Side-chain substitutions in a nanobody against citrate lyase acyl carrier protein

The target was a bacterial citrate lyase acyl carrier protein: MKIASCGTIESNDCLITIKKNHETKIDIESIVYDQFKDQIEKVIQDTLKEMKMHNVHVHIQDKGALDYTIRARLITAIERMEEDHA

The starting nanobody, numbered sequentially along its chain, was: QVQLVESGGGMVQPGGSLRLSCAASGFTFSKYAMHWVRRAPGKGPEWVSTISISGRYISYADSVEGRFTISRDNAKNTLYLQMNSLKPEDTALYYCAKDGGGSDGGPFDYWGQGTQVTVSS

Predicted starting complex, target first:
């Protein structure tokens, strides 16, 4: 089973972990959860759609990342998960 | 030791073009997303663009979309920024940044010295 991650749990960053799953699941932990859960989920969903990614479990540990950071971390994690190299 | 060396800056008139390069060493360039960031006089850092590991997925700040093009050559360990239709507000020190997590409180862990771009008549 391929699993990959990108990012950190430091301020203004997020740590994204991704693996294959029988259905798409998005688990959000965020210091701004109450205010921004829907926005964070939308960035993740839009990024998965752009990449045509299906059947993945995404876990994000967000410490106040901006949308471009969330997108960048998720793309990198996906590309690491799918990377075929030694 | 991670090193990022930007070049290609200079003075141009509004509407002009420049191509920035960033030579990378000390890490496996092809395993990391790369970014361009700029710092205008009297302002903090502003994210400009990101390119994914494969080069297939690219993002731009709204202020530069349509005018700037990021690219990479993983065989040459080099990141590029083609800047067209330059405006005075693009005047800044431009940094190449390695993705990797924010040891300084942001999403990037290493920055070059920067290359100056000045857009003025």

All structures and effects on binding described here were computed, and none was measured.

The first variant carried D99E in the binder's third complementarity-determining region (CDR3), where Asp99 formed a salt bridge with target Arg73. Predicted affinity was much higher, and this variant became the reference for further substitutions. Glu99 paired with both Arg73 and Arg80 of the target, while binder Pro107 gained packing against target Tyr68 and Arg73 but lost its backbone hydrogen bond to the latter. Glutamate is a methylene longer than aspartate, which probably let the same charge reach farther along the target helix.

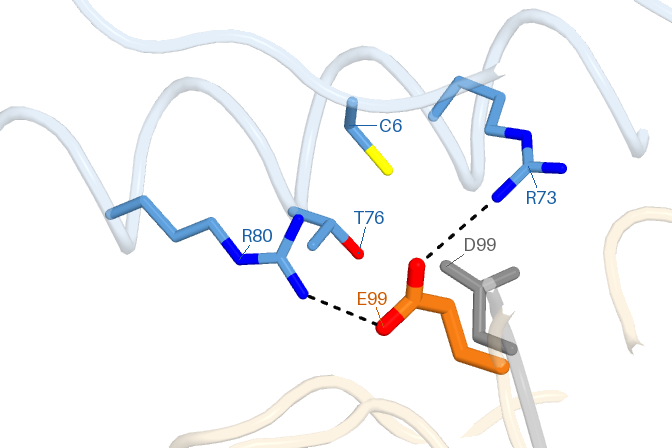
D99E is shown with the old side chain in gray, the new one in orange, and target Cys6, Arg73, Thr76 and Arg80 in blue. The close-ups each come from a single predicted structure, whose polar contacts are dashed; the text follows the consensus of the predictions, so the two can differ.

Y57F removed the hydroxyl from Tyr57 in CDR2, which lay against target Met51, Ile75 and Glu79. The substitution was predicted to be tolerated, with no clear gain, and the reference stood. Phe57 touched target Glu50, Met51 and Ile75, suggesting that the ring could cover this largely nonpolar patch without the hydroxyl.

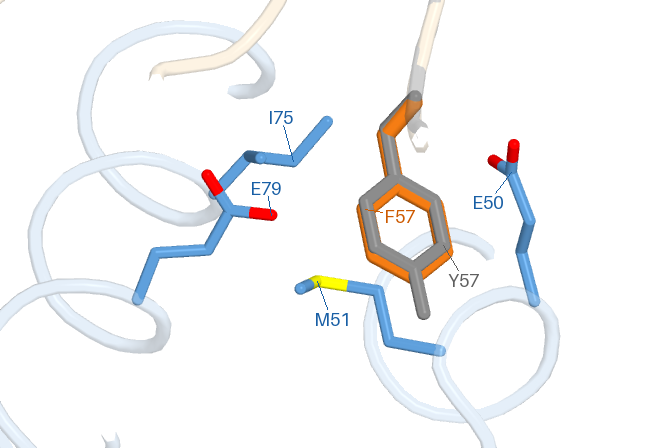
Y57F is shown beside target Glu50, Met51, Ile75 and Glu79.

I53Y replaced a CDR2 isoleucine whose backbone hydrogen-bonded to target Glu79. The calculation strongly disfavored it. Tyr53 kept that bond and rested against target Thr76 and Glu79, but the binder shifted. Although new contacts formed elsewhere, binder Tyr57 left target Ile75, Glu99 lost its salt bridge to target Arg80, and Gly102 lost its backbone hydrogen bond to target Asp13. The bulky ring may have fitted only at the expense of these interactions.

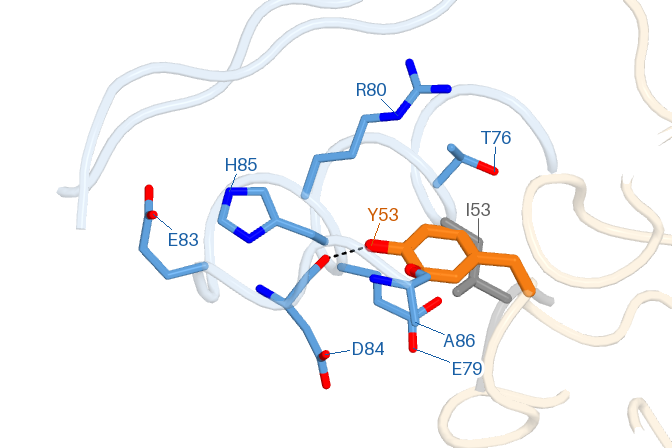
I53Y is shown with nearby target residues, including Thr76, Glu79, Arg80 and Glu83.

S59G deleted the side chain of Ser59, a CDR2 residue in contact with target Arg71. This was predicted to be severely damaging. The variant could not be placed reliably on the target, so its contacts offered no explanation. Glycine may have loosened the neighboring backbone, through which binder Ile58 hydrogen-bonded to the same arginine.

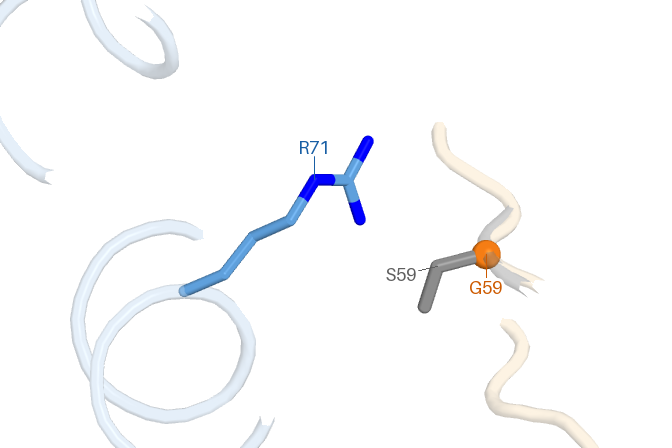
S59G is superimposed on the reference pose near target Arg71.

S52D and S54G together altered CDR2 serines that both hydrogen-bonded to target Glu79. The variant was a far poorer predicted binder, and its binding geometry was uncertain. Aspartate would put a negative charge beside the target carboxylate, and glycine would remove a hydroxyl donor. Either could have been responsible.

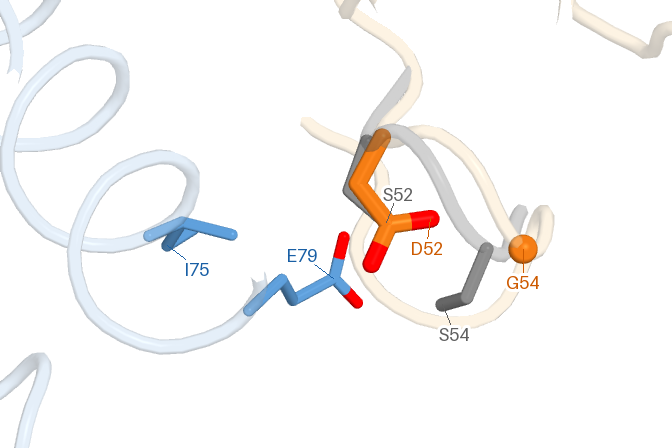
S52D and S54G are overlaid on the reference pose beside target Ile75 and Glu79.

I53M in CDR2 was combined with G102Y in CDR3. Both original residues made backbone hydrogen bonds, Ile53 to target Glu79 and Gly102 to target Asp13. The pair was predicted to be advantageous and joined D99E in a new reference. Met53 preserved its backbone bond and lay along target Glu79, Arg80 and Glu83, while Tyr102 exchanged its bond for packing against the target loop at Asn12 and Asp13. Binder Glu99 gave up its salt bridge to target Arg73 and now touched and hydrogen-bonded to target Thr76. Added side-chain packing probably explained the gain, although the share of each substitution was unknown.

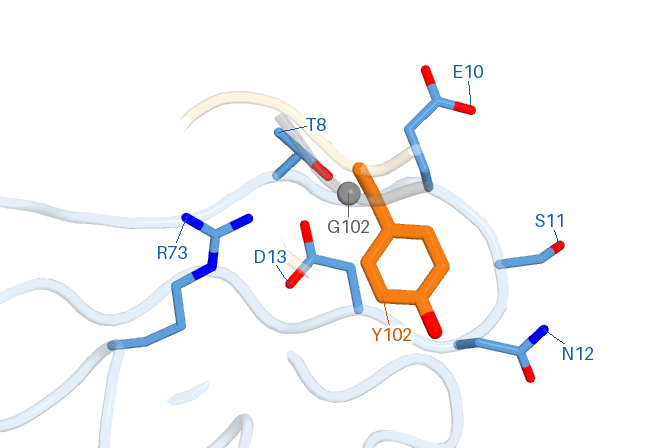
G102Y is shown among target Thr8, Glu10, Ser11, Asn12, Asp13 and Arg73.

E99D and Y102G restored the starting CDR3, replacing the glutamate at target Thr76 and the tyrosine at target Asn12 and Asp13. Predicted affinity was much lower than that of the reference. Asp99 recovered the salt bridge to target Arg73, but Gly102 made no persistent contact. Met53 was still present, so the advantage of the reference appeared to depend heavily on one or both CDR3 side chains.

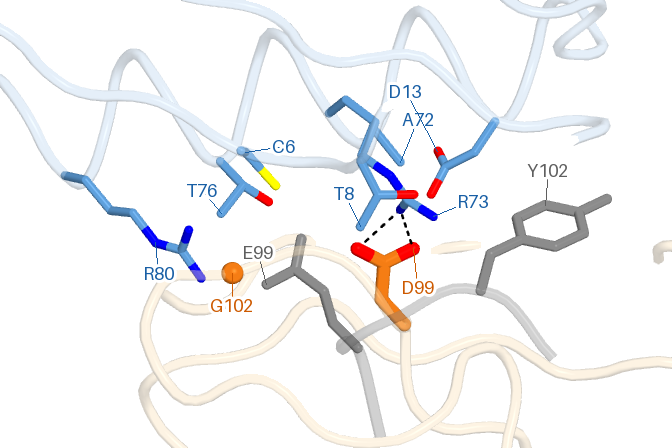
E99D and Y102G are shown with target residues including Asp13, Arg73, Thr76 and Arg80.

G100Y and Y102Q changed CDR3 at Gly100, whose backbone hydrogen-bonded to target Arg73, and at Tyr102, which covered target Asn12 and Asp13. Together they were predicted to destabilize the complex greatly. Tyr100 retained the backbone bond and touched target Thr8 and Arg73, whereas Gln102 hydrogen-bonded to target Ser5. Binder Pro107 lost its packing against target Tyr68 and Thr69. The new contacts apparently did not repay those lost along the loop, though neither substitution could be blamed alone.

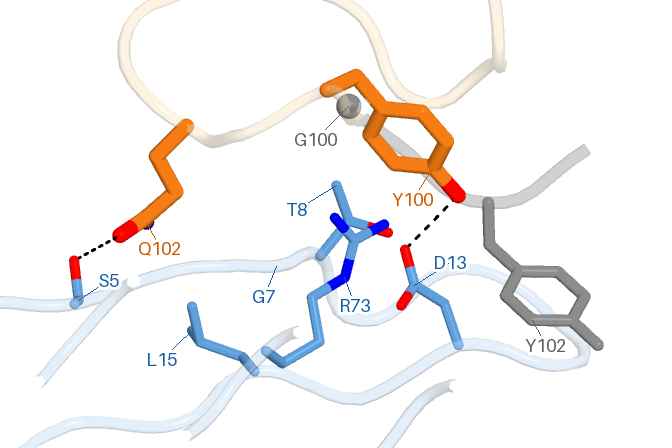
G100Y and Y102Q are shown near target Ser5, Thr8, Asp13 and Arg73, with the reference binder overlaid on the new pose.

M53Y was paired with F108W. Met53 in CDR2 lay along target Glu79, Arg80 and Glu83, and Phe108 in CDR3 only grazed target Tyr68. This variant was a poorer predicted binder. Tyr53 hydrogen-bonded to target Glu79 and Glu83, Trp108 settled against target Tyr68, and CDR2 gained contacts with target Ile78 and Glu82. However, position 53 no longer touched target Arg80, and binder Ile58 and Ser59 both lost hold of target Arg71. These losses may have outweighed the additions, but the effects of the two larger rings were not separated.

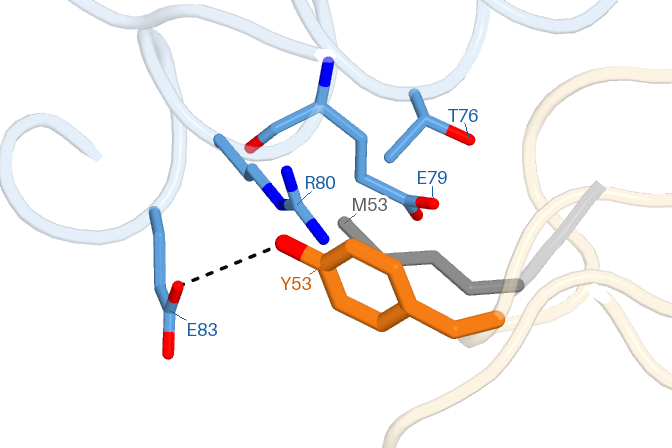
M53Y is shown against target Thr76, Glu79, Arg80 and Glu83.

P107A replaced the CDR3 proline that sat against target Tyr68 and Thr69. It was strongly disfavored by the calculation. Ala107 made a backbone hydrogen bond to target Arg73 in place of that packing, and the binder moved, separating its Gly100 from target Arg73 and its Tyr102 from target Asn12. Proline restricts backbone rotation, so it probably shaped the loop as well as supplying a nonpolar surface.

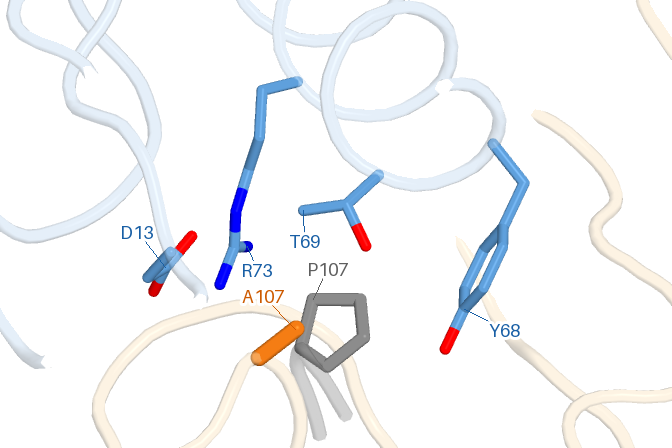
P107A is shown with target Asp13, Tyr68, Thr69 and Arg73.

P107N put a polar amide at the same site beside target Tyr68 and Thr69. Predicted affinity was again far lower. Asn107 found no lasting partner, and new polar contacts elsewhere, with target Arg71 and Arg73, did not compensate. That neither alanine nor asparagine could stand in supported a specific role for the proline ring.

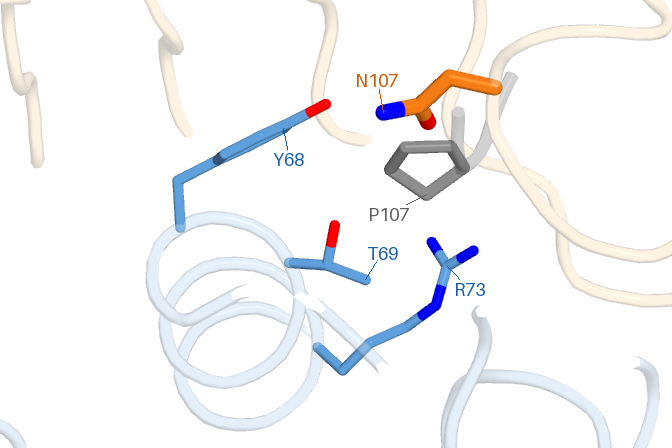
P107N is shown next to target Tyr68, Thr69 and Arg73.

Y57F was then made in the current reference, where binder Tyr57 touched target Glu50, Met51, Ile75 and Glu79. Predicted binding was essentially unchanged, and the substitution was not kept. Phe57 held all those contacts except Glu79, and binder Arg56 gained a salt bridge to target Glu82. The hydroxyl thus seemed dispensable in both backgrounds.

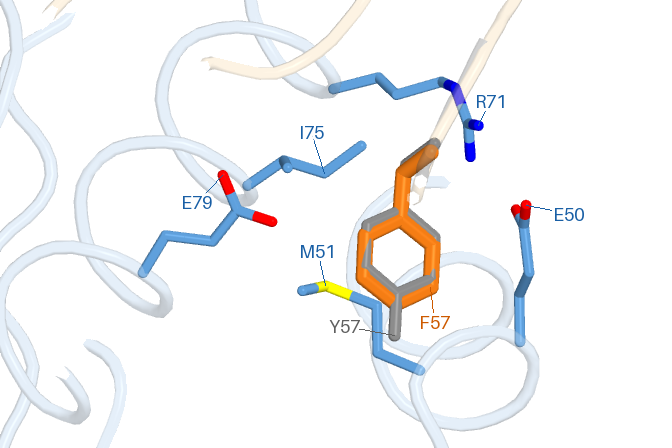
Y57F is shown amid target Glu50, Met51, Arg71, Ile75 and Glu79.

G100H added an imidazole side chain where the CDR3 backbone hydrogen-bonded to target Arg73. The substitution was predicted to be highly damaging. His100 touched target Thr8, and the backbone bond disappeared. The earlier Tyr100 variant had kept that bond and still fared badly, albeit with a second substitution. A cause consistent with both was that this position needed glycine's small size or backbone freedom.

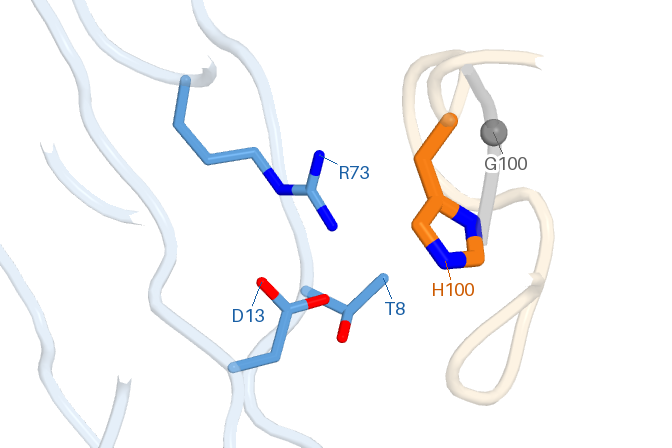
G100H is shown near target Thr8, Asp13 and Arg73.

Y57L placed a branched aliphatic side chain where the CDR2 tyrosine met target Glu50, Met51, Ile75 and Glu79. The result was a much poorer predicted binder. Leu57 touched the same target residues as Phe57 had, so its partners alone did not explain the difference, although binder Pro107 also lost contact with target Tyr68. A broad, flat ring probably fitted this surface better than leucine did.

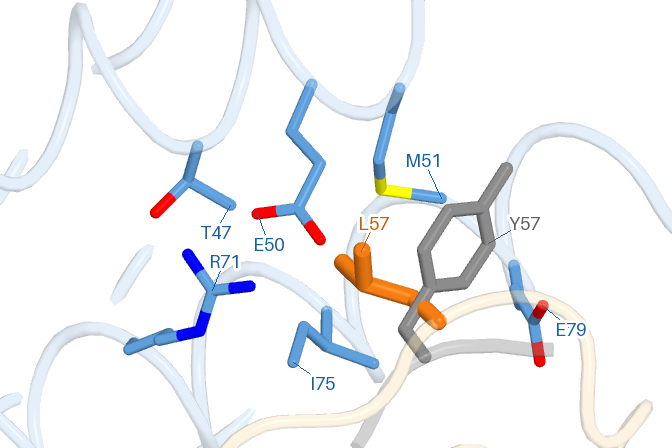
Y57L is shown with target residues including Glu50, Met51, Ile75 and Glu79.

S59E and G105F were introduced together. Ser59 in CDR2 rested against target Arg71, and Gly105 in CDR3 made only marginal contact with target Tyr68. The combination was predicted to destabilize the complex severely. Glu59 nevertheless formed a salt bridge with target Arg71 and touched target Tyr68, to which the Phe105 backbone hydrogen-bonded. Binder Met53 lost contact with target Glu83, but that hardly accounted for so large an effect. The cost of burying a charge or of restricting the loop may have contributed.

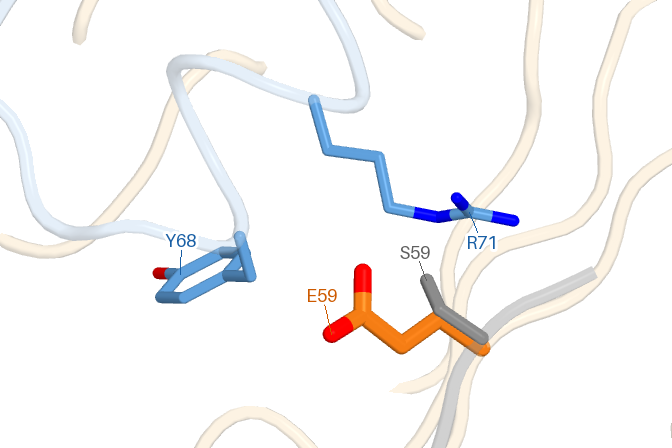
S59E is shown beside target Tyr68 and Arg71.

A33S added a hydroxyl to Ala33 in CDR1, which lightly brushed target Thr76. The calculation disfavored it. Ser33 hydrogen-bonded to that threonine, while binder Glu99 lost its contacts there and returned to target Arg73. The serine seemed to compete for a partner that was already well served.

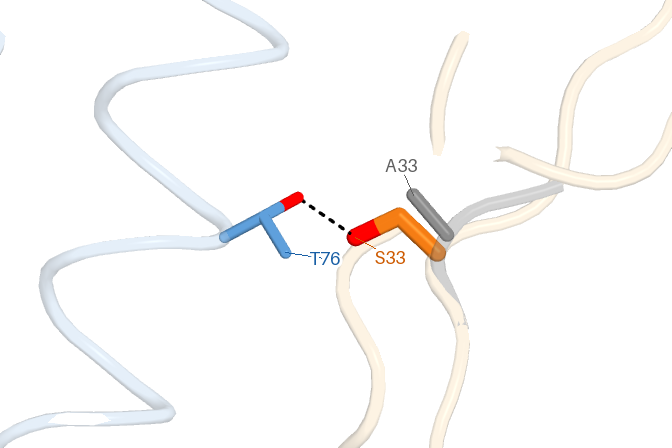
A33S is shown with target Thr76.

The best design overall carried I53M, D99E and G102Y. Its interface was modelled with confidence, and it was a far better predicted binder than the starting nanobody.

Its sequence was: QVQLVESGGGMVQPGGSLRLSCAASGFTFSKYAMHWVRRAPGKGPEWVSTISMSGRYISYADSVEGRFTISRDNAKNTLYLQMNSLKPEDTALYYCAKEGGYSDGGPFDYWGQGTQVTVSS

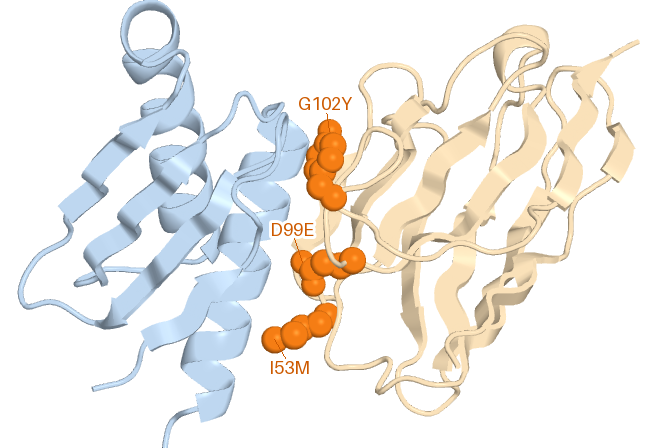
The whole final complex is shown with the target in pale blue, the binder in pale orange, and the I53M, D99E and G102Y side chains as orange spheres.

The predictions favored a binder that held the target's helical face with CDR2 and CDR3, supported by framework Trp47 against target Tyr68. In CDR2, this meant small hydrogen-bond donors at positions 52 and 54 for target Glu79, and an aromatic ring, either tyrosine or phenylalanine, at 57 for target Met51 and Ile75. Ser59 and the Ile58 backbone engaged target Arg71. In CDR3, the preferred residues were glutamate at 99, within reach of target Arg73, Thr76 and Arg80, glycine at 100, and proline at 107 against target Tyr68 and Thr69. The binder's flexible Met53 and aromatic Tyr102 were favored as a pair, extending its packing along the helix and onto the target loop at Asn12 and Asp13.

The calculations argued against tyrosine at binder position 53, leucine at 57, glycine at 59, bulky rings at 100, replacement of Pro107, and a competing hydroxyl at 33. Acidic residues at 52 and 59 were also disfavored, though each was tested only alongside another substitution. Added contacts often brought no predicted benefit when established ones were lost in exchange.